# A nanobody against Cx9C motif-containing protein 4

The target was mitochondrial Cx9C motif-containing protein 4 from the fungal family Nectriaceae, or possibly one domain of it. Its binding site spanned several helices and the adjoining loops.

Target sequence: MASMKTPKDDAEAKPACLPRACAIQDCLTRNNYNDAKCQTAIKALYECCEVFYERNGDEGTTPCCPKPNLLRLKMQQLREGN

Starting nanobody: QVQLQESGGGLVQAGGSLRLSCAASGYTFSTNDFAWYRQAPGKEREFVAAIMEWGFTFYADSVKGRFTISRDNAKNTVYLQMNSLKPEDTAVYYCAATSIEGGKSYRYWGQGTQVTVSS

Residues are numbered sequentially along each chain, not by an antibody scheme. All structures were modeled, so every effect on binding is a prediction rather than a measurement.

## Round 1: T31K/F56H

The binder's Thr31, in CDR1, grazed target Lys74, while Phe56, in CDR2, rested on target Ala21, Pro63 and Cys64. Modeling T31K/F56H suggested poorer binding than the starting design. No reliable pose emerged. Histidine may be too polar for that patch, though the swaps were not separated.

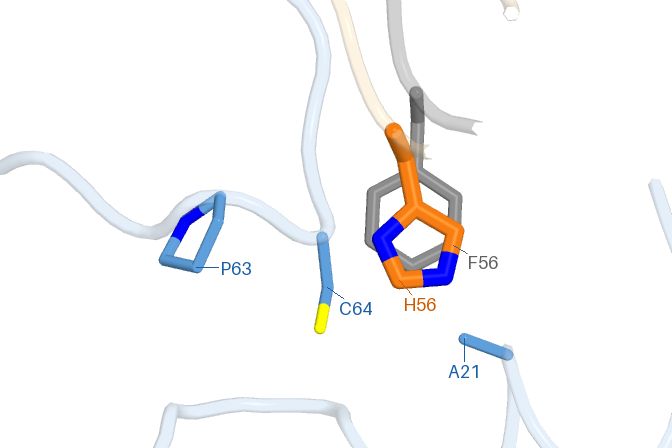
F56H, with the old side chain gray, the new one orange, and target Ala21, Pro63 and Cys64 blue. These views use one predicted model apiece and draw its polar contacts as dashes; the text follows the consensus of the predictions, so the two can differ.

## Round 2: T98V

Thr98, in the binder's CDR3, scarcely reached target Asp35. With T98V applied, binding was predicted to stay about flat, and the swap was dropped. Valine remained just as peripheral, although binder Arg107 gained a hydrogen bond to the backbone of target Tyr33.

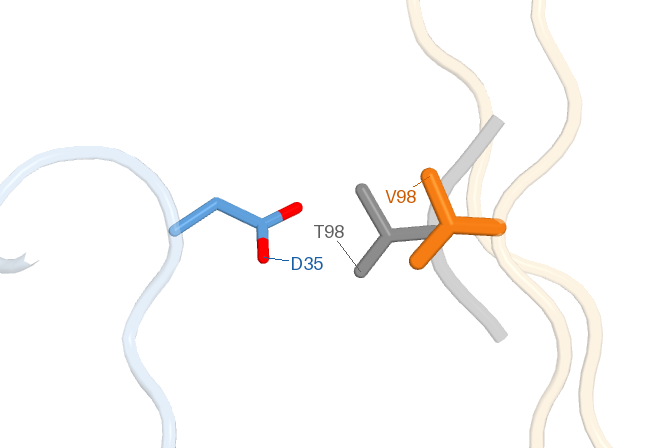
T98V beside target Asp35.

## Round 3: F58W/I100H/G103Q

In CDR2, Phe58 covered target Ala21, Ile24, Gln25 and Leu28. In CDR3, Ile100 leaned on target Gln77, and Gly103 brushed target Gln77, Glu80 and Gly81. For predicted binding, F58W/I100H/G103Q was detrimental. The variant could not be placed confidently, leaving the cause unclear.

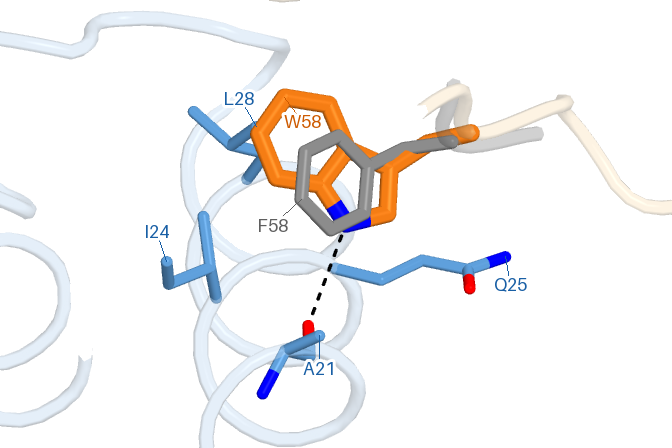
F58W against target Ala21, Ile24, Gln25 and Leu28.

## Round 4: W54M/G103R

Trp54, in CDR2, nestled among target Leu45, Tyr46, Cys64, Cys65 and Pro66 and hydrogen-bonded to the Pro63 backbone. Binder Gly103 lay at the rim. Under W54M/G103R, the interface was expected to weaken. No dependable pose resulted, but methionine lacks the indole's broad face and hydrogen-bond donor, either of which may have mattered.

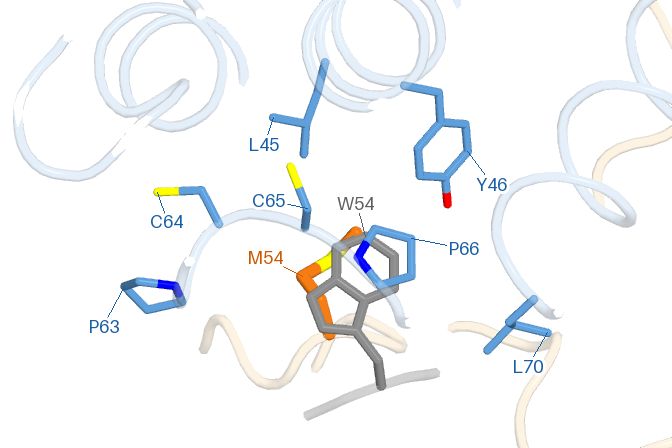
W54M among target Leu45, Tyr46, Pro63 to Pro66 and Leu70.

## Round 5: F58L/R107Q

Binder Phe58 lay along the target helix from Ala21 to Leu28, and Arg107, in CDR3, formed a salt bridge with target Asp35. What F58L/R107Q did to predicted binding was improve it, making this variant the running best.

Leu58 packed against target Ala21 and Ile24, Gln107 met target Asn34, and framework Tyr37 lost touch with target Tyr33. A smaller hydrophobe may have fitted the helix better, but neither swap could be credited alone.

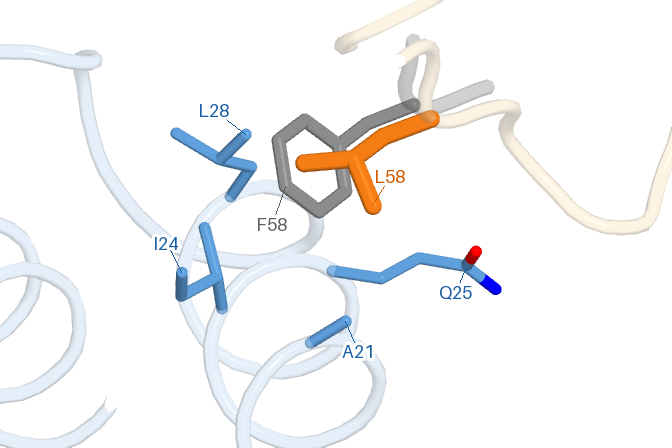
F58L against target Ala21, Ile24, Gln25 and Leu28.

## Round 6: E53D/Q107R

Glu53, in CDR2, touched target Leu70 and formed a salt bridge with Lys74, while binder Gln107 rested on target Asn34. Modeling E53D/Q107R suggested far poorer binding, and yielded no trustworthy pose. Since Arg107 had been accommodated in the starting design, suspicion fell on aspartate, whose shorter chain offers Leu70 less nonpolar surface.

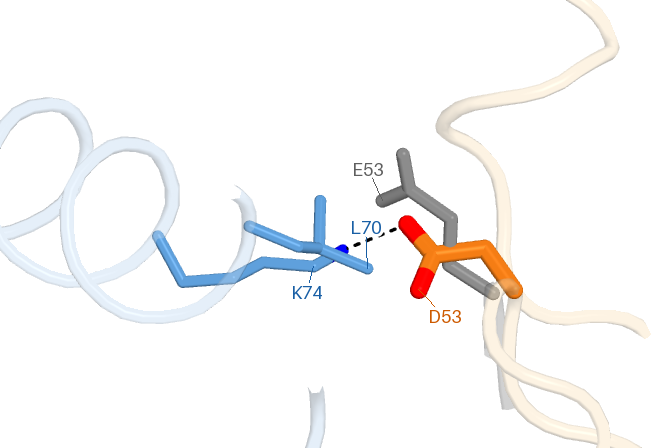
E53D beside target Leu70 and Lys74.

## Round 7: W54T/I100Q

Binder Trp54 now also reached target Leu70 and hydrogen-bonded to the backbones of both Pro63 and Cys65. Binder Ile100 touched target Gln77. With W54T/I100Q applied, binding was predicted to fall sharply. The pose was uncertain, but threonine was probably too small to fill the indole's place.

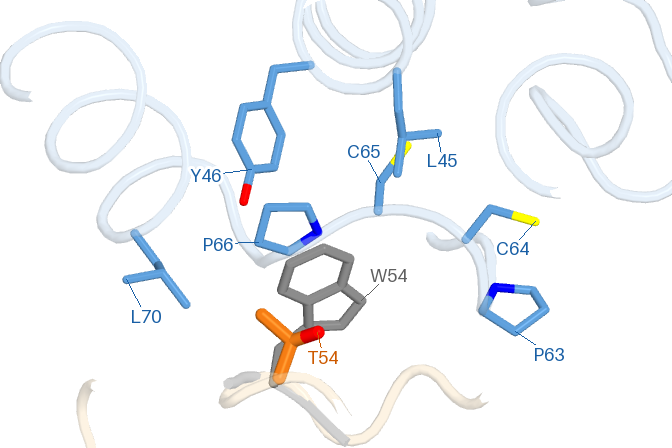
W54T, laid onto the earlier design's pose, among target Leu45, Tyr46, Pro63 to Pro66 and Leu70.

## Round 8: E53F/F56M

Binder Glu53 still engaged target Leu70 and Lys74, and binder Phe56 covered target Ala21, Pro63 and Cys64. For predicted binding, E53F/F56M was beneficial, and both swaps were carried forward.

Phe53 lay against target Pro66, Leu70 and Lys74, and Met56 against target Ala21 and Cys64. The backbone of binder Thr31 gained a hydrogen bond to target Lys74, and binder Ile100 reached target Leu78. Nonpolar packing may have more than repaid the lost salt bridge, though each swap's share was unknown.

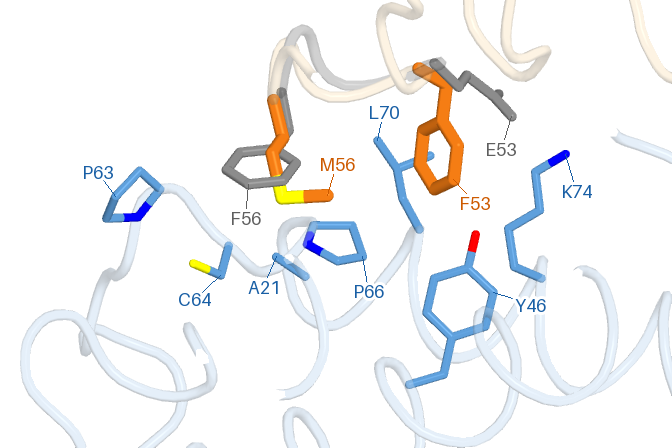
E53F/F56M with target Ala21, Pro63, Cys64, Pro66, Leu70 and Lys74.

## Round 9: M52F

Met52, in CDR2, only skimmed target Ile24 and Tyr33. Relative to the running best, M52F did essentially nothing to computed binding and was set aside. The ring packed against target Tyr33 and Ile42, and binder Met56 reached target Leu45, so added contact did not guarantee a gain.

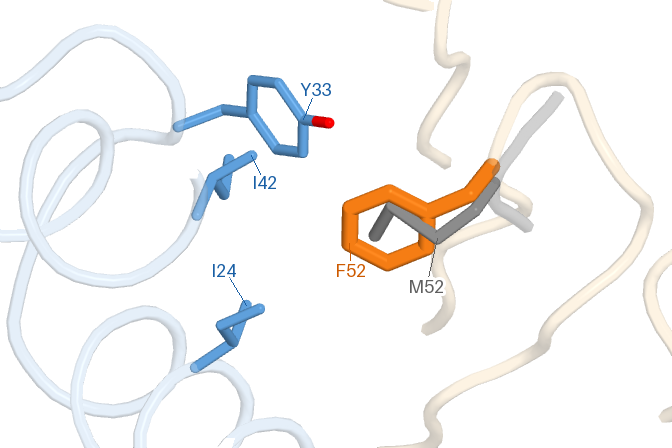
M52F near target Ile24, Tyr33 and Ile42.

## Round 10: D33I/G102N

Asp33, in CDR1, packed against target Tyr33 and hydrogen-bonded to it. Gly102, in CDR3, grazed target Glu80 and Gly81. Modeling D33I/G102N suggested poorer binding.

Ile33 met target Ile42, while Asn102 stayed marginal. Among other shifts, binder Asn32 gained a hydrogen bond to target Tyr46, and binder Thr98 left target Tyr33. Position 33 may need a side chain capable of hydrogen bonding, although losing the flexible glycine could also have hurt.

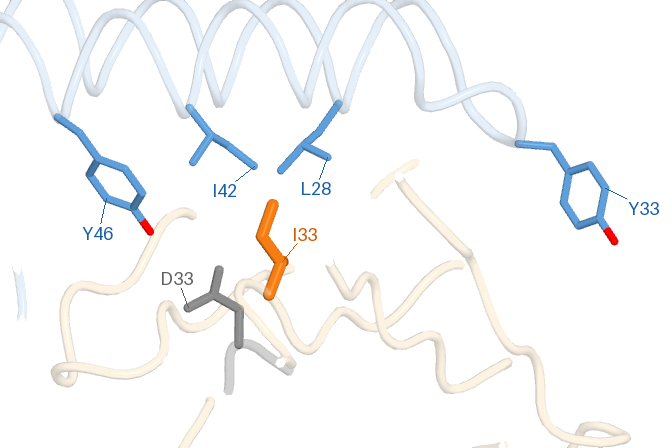
D33I near target Leu28, Tyr33, Ile42 and Tyr46.

## Round 11: W54V/L58V/Y59F

Within CDR2, Trp54 filled its pocket, Leu58 touched target Ile24 and Gln25, and the Tyr59 backbone hydrogen-bonded to that glutamine. Under W54V/L58V/Y59F, the interface was expected to become far weaker. No credible pose was found. Phenylalanine can make the same backbone bond, so the two smaller valines were the likelier cause.

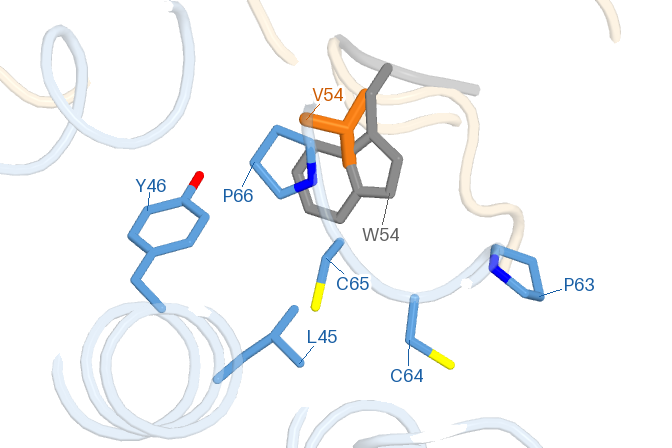
W54V, overlaid on the earlier design's pose, with target Leu45, Tyr46 and Pro63 to Pro66.

## Round 12: D33Y/M52F/K104R

Binder Asp33 hydrogen-bonded to target Tyr33, binder Met52 made only glancing contact, and Lys104, in CDR3, had no steady partner. Relative to the running best, D33Y/M52F/K104R improved predicted binding, and all three swaps were kept.

The binder's new Tyr33 hydrogen-bonded to target Asp35 and packed against it and Ile42. Phe52 met target Ile24, while Arg104 found no lasting contact. Nearby, binder Asn32 gained a hydrogen bond to target Tyr46. Since M52F alone had been neutral, tyrosine's pairing of ring and hydroxyl was a plausible explanation, though it was never isolated.

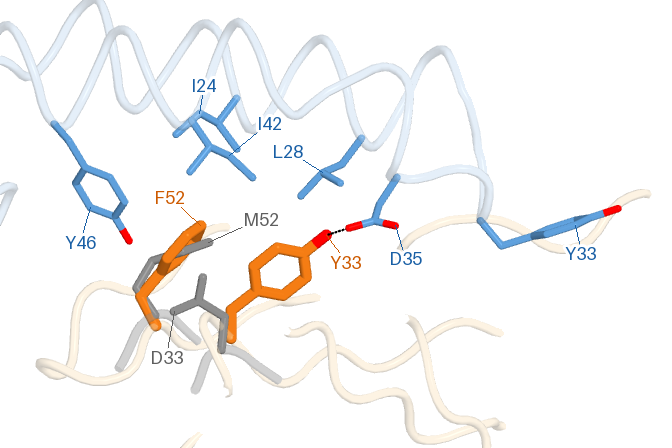
D33Y/M52F among target Ile24, Leu28, Tyr33, Asp35, Ile42 and Tyr46.

## Round 13: L58N/S105R

Binder Leu58 rested on target Ala21, Ile24 and Gln25, and Ser105, in CDR3, touched and hydrogen-bonded to target Gln39. With L58N/S105R applied, binding was predicted to drop steeply. The complex could not be modeled reliably. Asparagine may have been too polar for the helix face, or arginine too long for its site.

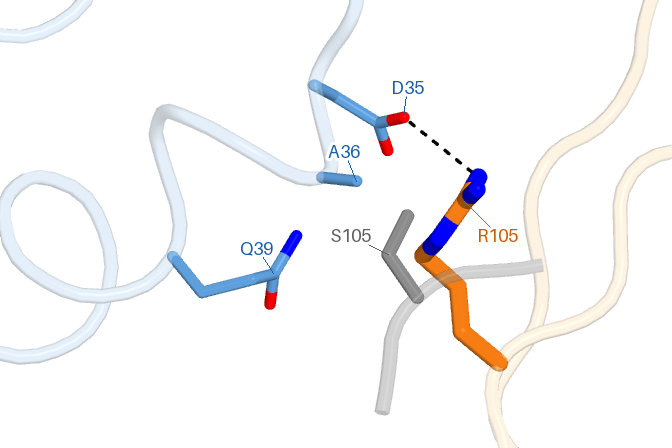
S105R beside target Asp35, Ala36 and Gln39.

## Round 14: S105L

This swap replaced only binder Ser105, the hydrogen-bonding partner of target Gln39. For predicted binding, S105L was beneficial, and it entered the running best.

Leucine spread across target Asp35, Ala36 and Gln39. In the framework, Tyr37 gained packing and a hydrogen bond with target Asp35, and Glu44 reached target Tyr33, while binder Leu58 left target Ala21. The broader contact apparently outweighed serine's hydrogen bond.

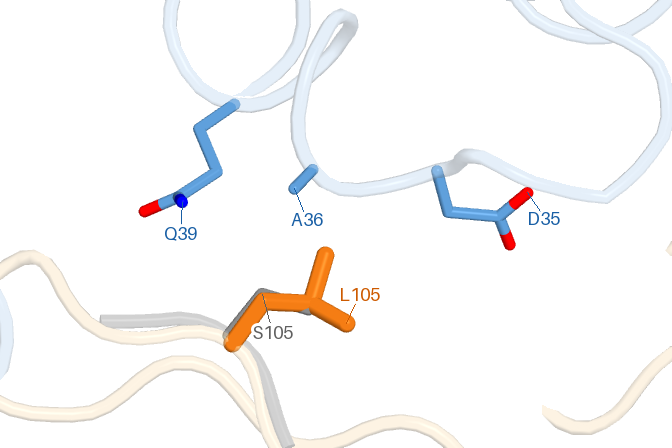
S105L beside target Asp35, Ala36 and Gln39.

## Round 15: M56H/L105I

Binder Met56 touched target Ala21, Leu45 and Cys64, and binder Leu105 covered target Asp35, Ala36 and Gln39. Under M56H/L105I, the modeled interface became much weaker.

His56 hydrogen-bonded to the target's Pro63 backbone but packed only against Cys64, and Ile105 retained only target Gln39. Framework Tyr37, Glu44 and Phe47 also lost contacts. Polarity at 56 and branching near the backbone at 105 may both have spoiled the fit.

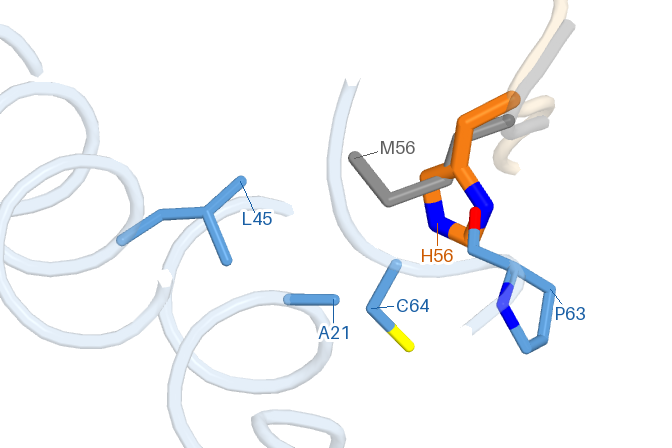
M56H with target Ala21, Leu45, Pro63 and Cys64.

## Round 16: M56L/S99G

Binder Met56 spanned target Ala21, Leu45 and Cys64, whereas Ser99, in CDR3, had no consistent contact. What M56L/S99G did to predicted binding was reduce it. Leu56 kept only target Ala21, and the same framework contacts disappeared. Leucine probably lacked methionine's reach, though glycine could also have loosened CDR3.

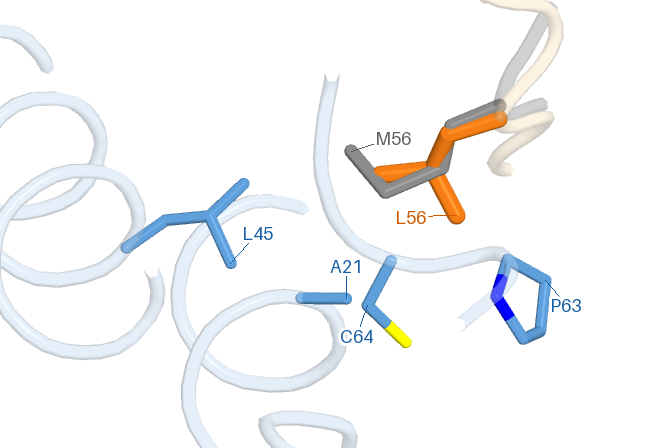
M56L with target Ala21, Leu45, Pro63 and Cys64.

## Round 17: N32Y/W54V

Asn32, in CDR1, hydrogen-bonded to target Tyr46, which also lined the pocket holding binder Trp54. Modeling N32Y/W54V suggested far poorer binding. No convincing pose remained. Valine likely left the pocket underfilled, and tyrosine may have crowded its edge.

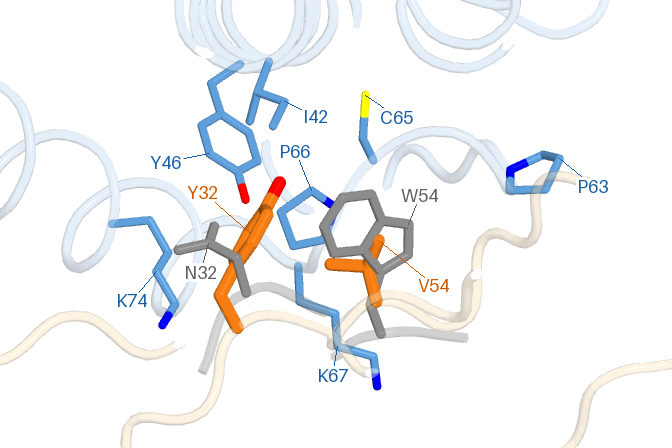
N32Y/W54V, placed on the earlier design's pose, near target Ile42, Tyr46, Pro63, Cys65, Pro66 and Lys74.

## What the target wants from a binder

The best design came from round 14 and was predicted to bind far better than the start, with a confidently modeled interface. It carried D33Y/M52F/E53F/F56M/F58L/K104R/S105L/R107Q.

Final nanobody: QVQLQESGGGLVQAGGSLRLSCAASGYTFSTNYFAWYRQAPGKEREFVAAIFFWGMTLYADSVKGRFTISRDNAKNTVYLQMNSLKPEDTAVYYCAATSIEGGRLYQYWGQGTQVTVSS

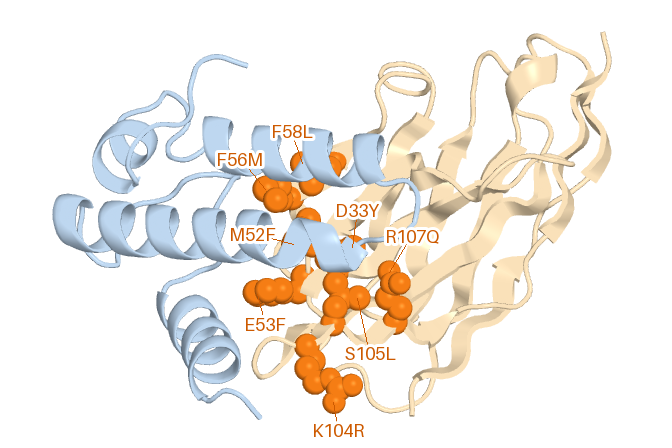
The final complex, with the target pale blue, the binder pale orange and side chains that differ from the start as orange spheres.

The predictions favored a hydrophobic CDR2 built around Trp54, set between the target's Leu45 and Tyr46 and its Pro63 to Pro66 loop. Around it, they favored an aromatic ring at 53 against target Pro66, Leu70 and Lys74, a flexible methionine at 56, and leucine at 58 beside target Ile24.

Near target Asp35, they favored packing combined with neutral hydrogen-bond donors, supplied by binder Tyr33, Tyr37 and Gln107. The neighboring binder Leu105 was the only gain traced to a single swap. Framework Glu44, Arg45 and Phe47 extended the interface over target Leu28, Asn32 and Tyr33.

The predictions disfavored every variant that replaced Trp54, as well as those bearing Ile33, Asp53, histidine or leucine at 56, tryptophan, valine or asparagine at 58, or arginine or isoleucine at 105. Each of these came with other swaps, so the individual warnings remain inferences.